# Tuning an antibody Fv against the Link domain of mouse Stabilin-1

This site on the Link domain of mouse Stabilin-1 poses a problem of mixed chemistry. It is built mostly from loops, where acidic and basic side chains lie close to aromatic rings and exposed backbone. A binder has to cover the nonpolar surfaces while giving polar groups something in return for the water they lose.

Target sequence: GVFHIQATSGPYGLTFSEAKEACEGQGAVLASLPQLSAAQQLGFHVCFVGWLANGSAAHPVVTPAADCGNNRVGVVSLGVRKNLSELWDAYCYR

Starting Fv: VH: QITLKESGPTLVKPTQTLTLTCTVSGFSLTQYFVNWIRQPPGKALEWLGVIFNNGNTYYNAAFMSRLTITKDNSKNQVVLTMNNMDPVDTATYYCARATKSSKGWMFLYWGQGTLVTVSS VL: DIQMTQSPSSLSASVGDRVTITCKASQDISELLAWYQQKPGKAPKLLIYDASKRLTGVPDRFSGSGYGTDFTFTISSLQPEDIATYFCQQYLNRKITFGQGTKLEIK

The predicted pose of the binder on its target:
């Protein structure tokens, strides 16, 4: 299934390539958007933005709040990033 | 109700060490992380650093040689220690909770701030 | 470090006026920029995130735009309660920096 990981230094510390490597180090790959969406529909909820396989950054919201998804439900995405050196967390799939 | 409140001395002499305590309510320090931010009179806010929910810290490089942030999860307290204070460090000091939402570095909840004056 | 330069440093306007404040980043920060309102003696209040998205409950007269290095914050029709200092903040990386602020006064 889908799971969330962070840099060892703390939240929001992984470039896209580092996120890919971090998932691989856990025996996984970066999750796809459909995989994250399916997990969100099954109750997976995380308030941290993370990289996905297509170079987008997103997070799954089940229980919306002002400080988690700005009161939206679903996969909240920033879209595909032009700058892959931005620092986010990661969503992995195994 | 989410609250943060800064407490500590309001006057510090040059070269002394500043210790400020942020007491939080309405959330757990094991689930959220707290930042320290200061504002010199009439000037821009300056981000000092953060202590994460797991206890790890990340500091602004400009301050990291004299800055320590610690916490006590059971007391709901986050402590800022800044060594070798100078008059240019005169500022209002805030603790703030970064939003848990999509960006993580936006500050939705702030303490009221405490003015610390550094003078002889 | 990413420097944020705001202009103007102060601004005087009448109730009902359209107010525009700009921030310029020293490097490309994508849309990763927030705008805050700070009233005298109070902590900042977050209004806009991701350059253009209003937090729930923020009045429609507040808006933001921009991408890359040039960002604009607009109050479409100034109200008396909008007297404050306004700041931008970038969050491209974990090292946070703020603009120096724009002090807004009512004529």
């Amino acid at each position: 299934g889908v799971f969330h990981i962070q840099a060892t230094s703390g939240p929001y510390g992984l470039t896209f390539s580092e996120a890919k490597e971090a998932c691989e180090g856990q025996g996984a790959v970066l999750a796809s958007l459909p995989q994250l969406s399916a997990a969100q529909q099954l109750g997976f909820h995380v308030c941290f933005v993370g990289w996905l396989a297509n170079g987008s950054a997103a997070h799954p919201v089940v229980t919306p709040a002002a400080d988690c998804g700005n009161n939206r439900v679903g996969v909240v995405s920033l879209g595909v990033r032009k700058n892959l050196s931005e620092l986010w967390d990661a969503y992995c799939y195994r | 109700q989410i609250t943060l409140k800064e407490s500590g001395p309001t006057l510090v002499k040059p070269t002394q060490t500043l210790t400020l305590t942020c007491t939080v309510s309405g959330f757990s320090l094991t689930q959220y992380f707290v930042n320290w931010i200061r504002q010199p009179p009439g000037k821009a806010l300056e981000w000092l650093g953060v202590i994460f929910n797991n206890g790890n810290t990340y500091y602004n490089a400009a301050f990291m040689s004299r800055l320590t942030i610690t916490k006590d999860n059971s007391k709901n307290q986050v402590v800022l220690t800044m060594n070798n204070m100078d008059p240019v460090d005169t500022a209002t000091y805030y603790c703030a909770r970064a939003t848990k939402s999509s960006k993580g570095w936006m500050f939705l909840y702030w303490g009221q701030g405490t003015l610390v004056t550094v003078s002889s | 470090d990413i420097q944020m330069t705001q202009s103007p440093s102060s601004l005087s306007a009448s109730v009902g006026d359209r107010v525009t404040i700009t921030c310029k980043a020293s490097q490309d920060i994508s849309e990763l920029l927030a705008w805050y309102q700070q009233k005298p003696g109070k902590a900042p209040k977050l209004l806009i995130y991701d350059a253009s998205k209003r937090l729930t409950g923020v009045p429609d007269r507040f808006s933001g735009s921009g991408y890359g290095t040039d960002f604009t914050f607009t109050i479409s029709s100034l109200q008396p309660e909008d007297i404050a200092t306004y700041f931008c903040q970038q969050y491209l990386n974990r090292k946070i920096t703020f603009g120096q602020g724009t002090k807004l006064e009512i004529k």

All structures and binding outcomes here are computed predictions, with variants judged by how a model scores their interface, not by experiment. The prefixes H: and L: mark the antibody's heavy and light chains, each numbered sequentially, and unprefixed residues belong to the target. Each variant is made from, and compared with, the incumbent, the best design so far.

## L:E31->Q and L:L32->I

Together, L:E31->Q and L:L32->I in CDR-L1 give a poorer predicted binder. The salt bridge from L:E31 to R81 becomes a hydrogen bond from neutral glutamine. Where leucine rests against E86 and W88, isoleucine, which branches nearer the backbone, only grazes them. Either loss could be responsible, and the starting Fv remains the incumbent.

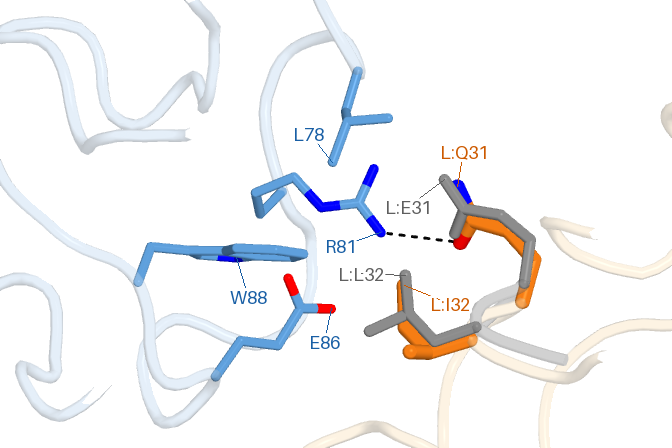
L:E31->Q and L:L32->I are shown near R81, E86 and W88, with old side chains in gray, new ones in orange and target residues in blue. Dashes in these pictures mark polar contacts in a single prediction; some don't hold up in repeat predictions, and the text doesn't count them.

## L:S30->H

L:S30->H, also in CDR-L1, is predicted to be severely damaging. Serine hydrogen-bonds to E86, but the histidine variant cannot be placed reliably on the target. The ring may be too bulky for a spot that suits a hydroxyl, although there are no dependable new contacts to confirm this.

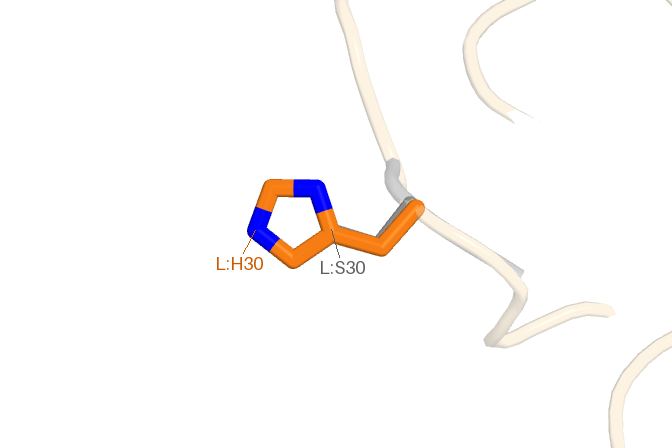
L:S30->H is shown with the old binder laid onto the new pose and no target residue close enough to draw.

## H:S102->E and L:L32->F

Combining H:S102->E in CDR-H3 with L:L32->F is expected to enhance affinity, and both mutations enter the incumbent. Serine uses its backbone to hydrogen-bond to Y12, whereas glutamate reaches G69 and L78 and forms a salt bridge with R72. Phenylalanine keeps leucine's partners, E86 and W88, and offers them a broader, flatter face. Charge pairing and aromatic packing are both plausible gains, which this variant cannot separate.

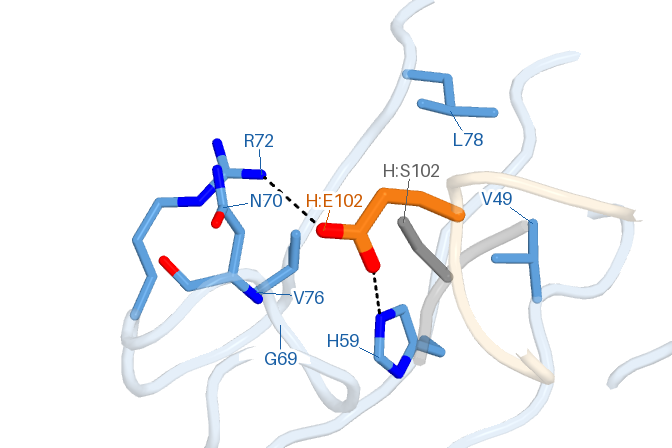
H:S102->E is shown among target residues including G69, R72 and L78.

## H:F52->W

With H:F52->W in CDR-H2, the Fv is predicted to bind worse. Phenylalanine lies against G10 and P11, while tryptophan holds only P11. CDR-H3 gains backbone hydrogen bonds to D67, but H:Y32 loses its bond to that residue and L:L92 leaves E86. The larger ring may shift how the Fv sits.

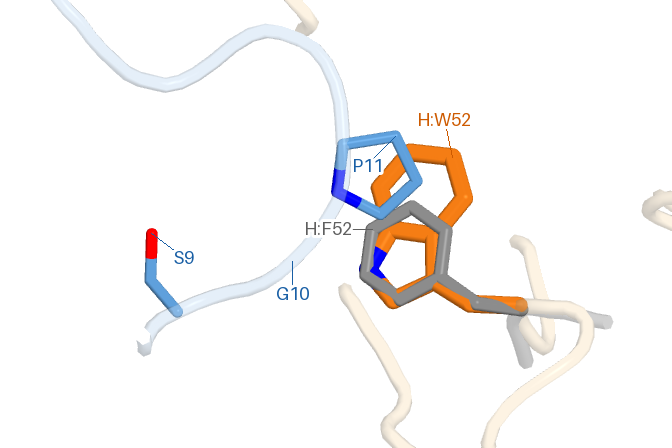
H:F52->W is shown beside S9, G10 and P11.

## L:L92->F

L:L92->F in CDR-L3 yields a better predicted binder and is carried forward. Leucine contacts only E86, but phenylalanine spreads across N83, S85 and E86. Polar residues also have carbon surfaces that a ring can cover, and this wider coverage probably explains the gain.

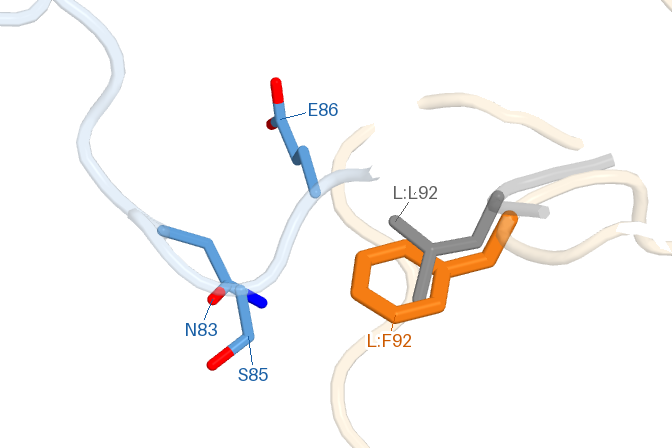
L:L92->F is shown with N83, S85 and E86.

## H:E102->G

H:E102->G is expected to reduce affinity. In the incumbent, the glutamate hydrogen-bonds to target H59 and pairs with R72, while its backbone bonds to Y12. Glycine retains only the backbone bond. This suggests that the side chain contributes, though glycine's extra flexibility may carry its own cost.

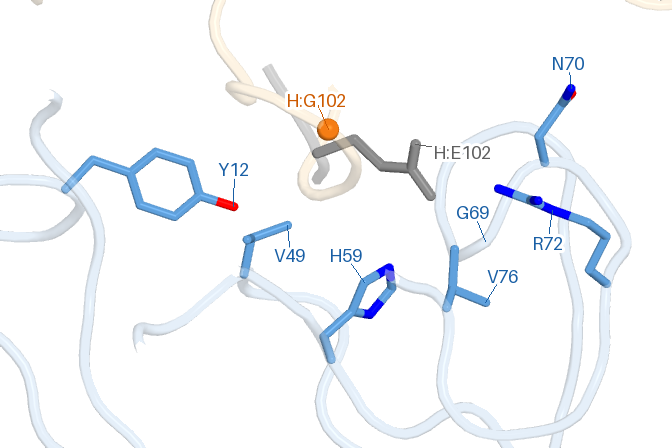
H:E102->G is shown with target residues including Y12, H59 and R72.

## H:Y32->N and L:D28->S

The pair H:Y32->N in CDR-H1 and L:D28->S in CDR-L1 is predicted to be tolerated, with no advantage, so the incumbent stays. Asparagine gives up tyrosine's hydrogen bond and packing with D67 and finds no stable partner. Serine, like the aspartate it replaces, merely brushes N83. Neither original side chain appears essential.

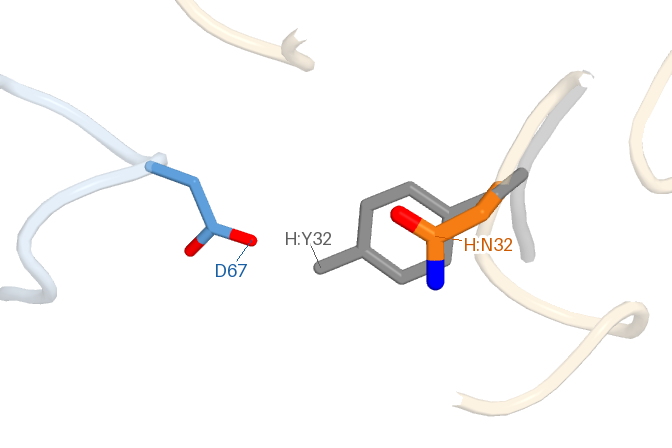
H:Y32->N is shown next to D67.

## H:S101->R

H:S101->R in CDR-H3 is predicted to be advantageous and joins the incumbent. Serine only skims the surrounding target residues. Arginine lies along C47 and D67, engaging the latter through both a salt bridge and a hydrogen bond between backbones. Elsewhere, H:K100 gains a hydrogen bond to N70 and H:E102 loses its salt bridge to R72. A long cation beside the acidic D67 seems to outweigh that loss.

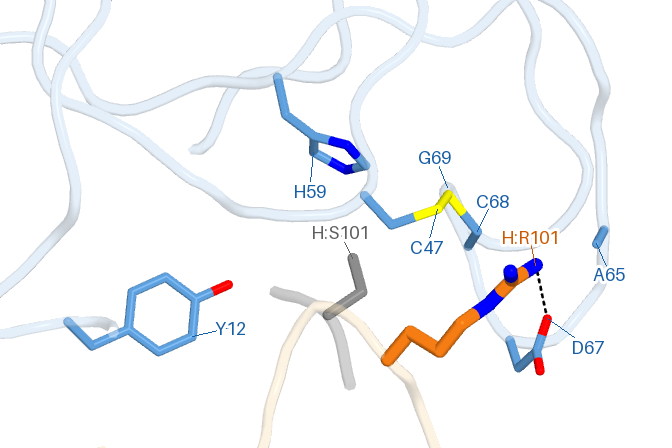
H:S101->R is shown amid target residues including C47, D67 and C68.

## H:F52->W and H:G104->P

Pairing H:F52->W with H:G104->P in CDR-H3 leaves predicted binding about the same, and neither is kept. Tryptophan here contacts both G10 and P11, and proline settles against Y12, which glycine hardly reaches. Meanwhile, L:F92 loses N83 and S85, so gains and losses may cancel.

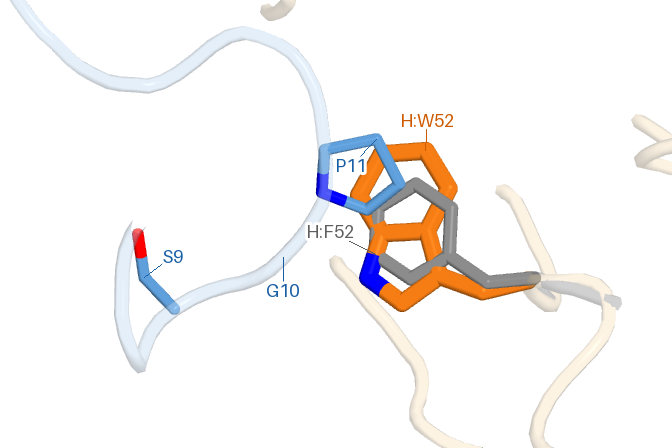
H:F52->W is shown against the loop of S9, G10 and P11.

## H:K103->V and H:G104->W

The variant carrying H:K103->V and H:G104->W is far inferior by the score. The original residues make only glancing contact, while valine meets Y12 and tryptophan meets P11. Nearby, however, H:E102 trades its Y12 hydrogen bond and V49 contact for other partners, and H:K100 lets go of N70. The new hydrophobic residues may distort CDR-H3, a reminder that added contacts need not mean a better fit.

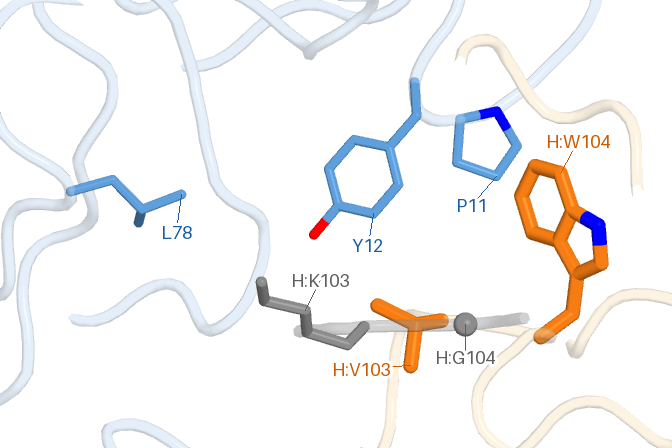
H:K103->V and H:G104->W are shown with P11, Y12 and L78.

## H:K100->R

H:K100->R in CDR-H3 is expected to leave affinity essentially unchanged and is not adopted. Lysine touches D67 and hydrogen-bonds to N70, whereas arginine sits loosely near C47, F48 and D67. A salt bridge appears between H:R97 and D67, perhaps making up the difference.

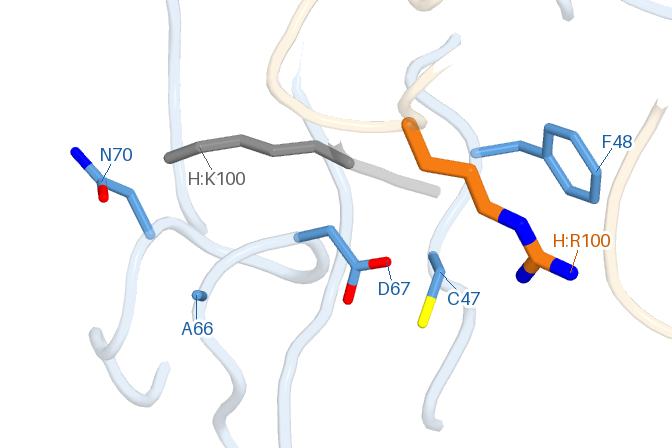
H:K100->R is shown near C47, F48, D67 and N70.

## H:Y32->K and H:F52->L

H:Y32->K with H:F52->L is level with the incumbent by the score and does not replace it. Lysine turns the hydrogen bond with D67 into a salt bridge, while leucine keeps P11 but loses G10. The mutations may offset each other, or each may matter little.

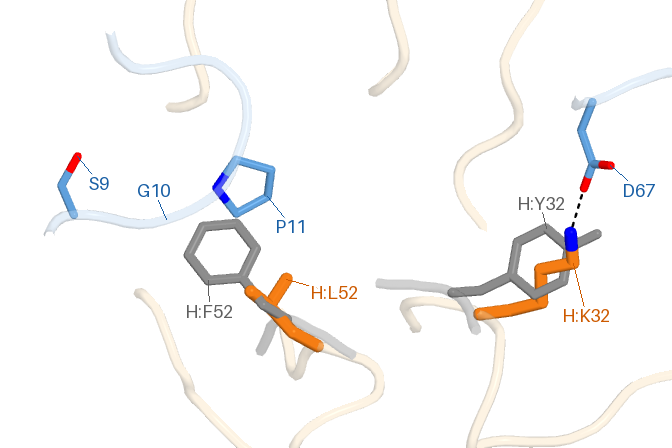
H:Y32->K and H:F52->L are shown with S9, G10, P11 and D67.

## H:Y32->H

H:Y32->H is predicted to be tolerated without benefit, so tyrosine stays. Histidine preserves the hydrogen bond to D67 and also leans against that residue. Variants with asparagine, lysine and histidine here all fare alike, which points to a permissive position.

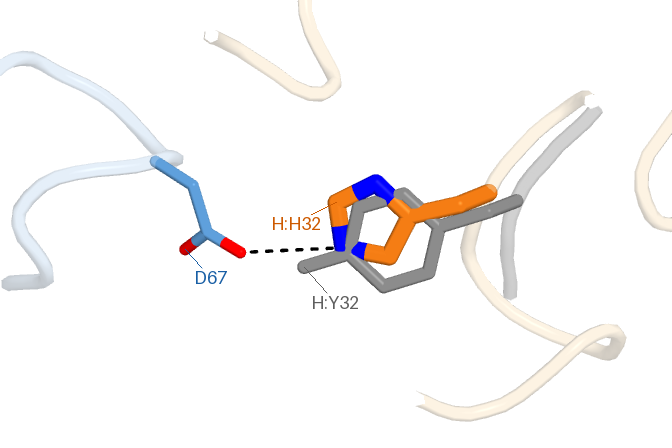
H:Y32->H is shown beside D67.

## H:F52->W on the current incumbent

Made alone, with L:F92 and H:R101 now in place, H:F52->W gives a poorer predicted binder. Tryptophan keeps G10 and P11 and adds a hydrogen bond to the backbone of S9, so local contacts do not explain the result. The cost may lie in shifts elsewhere, such as the lost bond between H:E102 and Y12. Since the same mutation is neutral alongside H:G104->P, the proline appears to compensate for it.

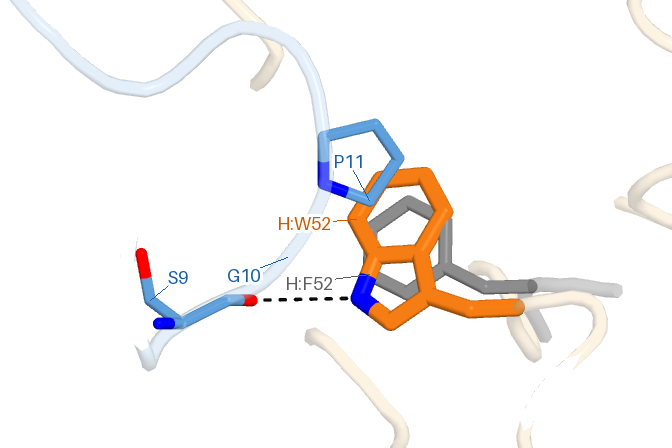
H:F52->W is shown with S9, G10 and P11.

## H:N53->Y

The Fv with H:N53->Y in CDR-H2 is predicted to bind worse. Asparagine scarcely reaches F48, while tyrosine rests against it and hydrogen-bonds to Q6. However, H:K100 loses N70, H:E102 loses its bond to Y12, and L:F92 leaves N83. Making room for the ring may unsettle the rest of the interface.

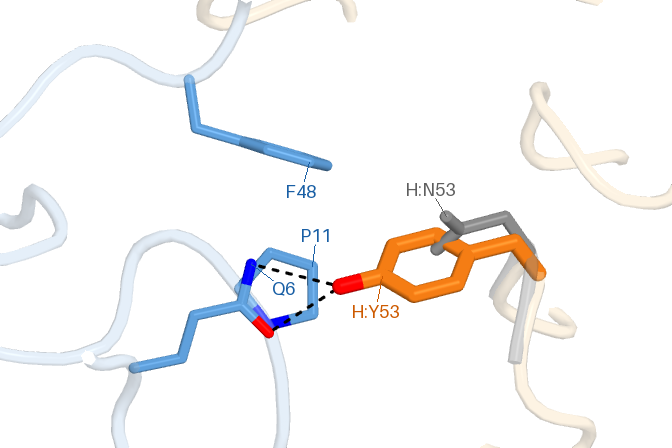
H:N53->Y is shown with Q6, P11 and F48.

## L:E31->Y

L:E31->Y is predicted to be damaging. Tyrosine removes a negative charge close to the acidic E86, but it also reduces the salt bridge with R81 to a hydrogen bond. The earlier glutamine variant makes the same exchange, suggesting that attraction to R81 is worth more than relief from repulsion.

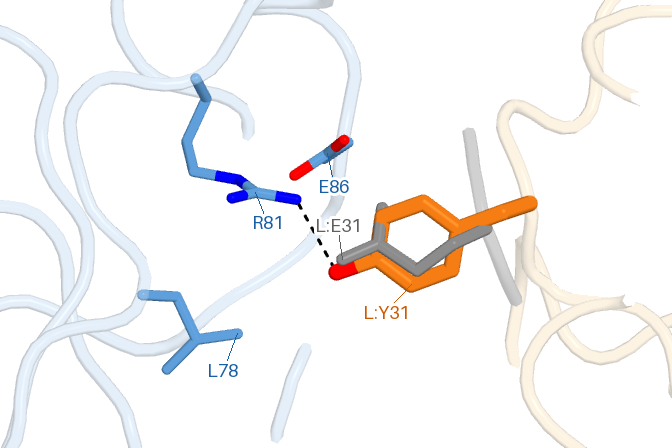
L:E31->Y is shown with target L78, R81 and E86.

## H:F33->G

H:F33->G in CDR-H1 is expected to reduce affinity sharply. Phenylalanine covers P11 and F48, and glycine makes no lasting contact with the target. New polar contacts to T8 and D67 evidently cannot replace what looks like a hydrophobic anchor.

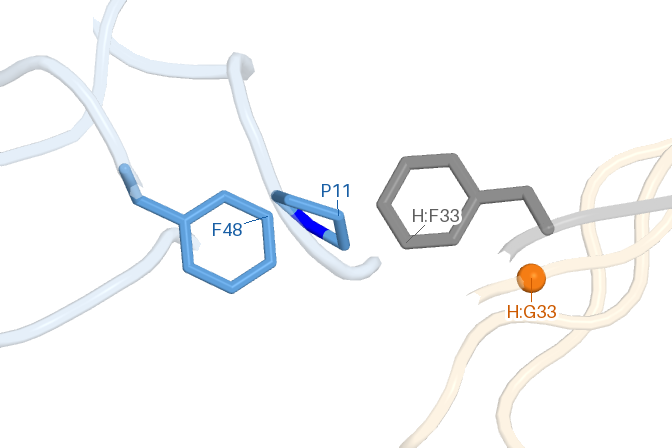
H:F33->G is shown with P11 and F48.

## The design with H:S101->R, H:S102->E, L:L32->F and L:L92->F

The last incumbent carries these four mutations and is the best design overall. It is a far better predicted binder than the starting Fv, and its interface is modelled with confidence.

Final Fv: VH: QITLKESGPTLVKPTQTLTLTCTVSGFSLTQYFVNWIRQPPGKALEWLGVIFNNGNTYYNAAFMSRLTITKDNSKNQVVLTMNNMDPVDTATYYCARATKREKGWMFLYWGQGTLVTVSS VL: DIQMTQSPSSLSASVGDRVTITCKASQDISEFLAWYQQKPGKAPKLLIYDASKRLTGVPDRFSGSGYGTDFTFTISSLQPEDIATYFCQQYFNRKITFGQGTKLEIK

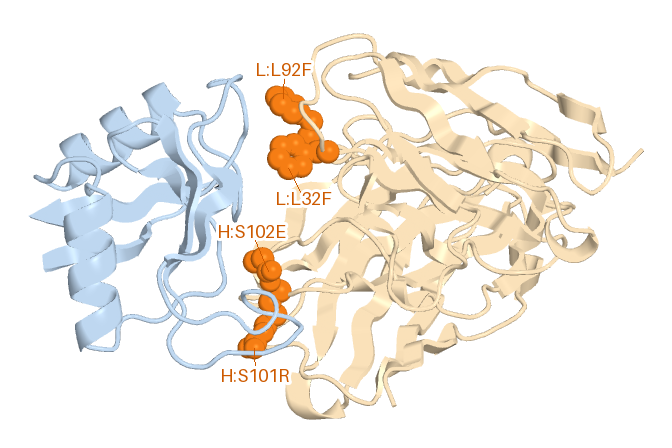
The whole final complex is shown with the target in pale blue, the binder in pale orange and side chains that differ from the start as orange spheres.

## What this target wants from a binder

The predictions favor phenylalanine at several packing positions. H:F33 over P11 and F48 appears central, and L:F92 covers N83, S85 and E86 more fully than leucine does. L:F32 lies against E86 and W88, although its benefit is seen only together with H:E102. At H:F52, beside G10 and P11, phenylalanine is preferred to tryptophan, and leucine is tolerated in a paired variant.

They also favor well-placed polar side chains: the long cation H:R101 against D67, the acid L:E31 against R81, and the small hydroxyl of L:S30 beside E86. H:E102 is preferred to glycine, but in the final model it acts through packing against target V49 and H59 and through backbone hydrogen bonds, so its value may not rest on charge. H:Y32 accepts varied polar residues, and H:K100 accepts arginine.

The predictions argue most strongly against removing the ring of H:F33, replacing L:S30 with histidine, and combining H:K103->V with H:G104->W. They also disfavor neutralizing L:E31 and enlarging H:N53 to tyrosine. At this site, a new contact has to be weighed against whatever it displaces across the rest of the interface.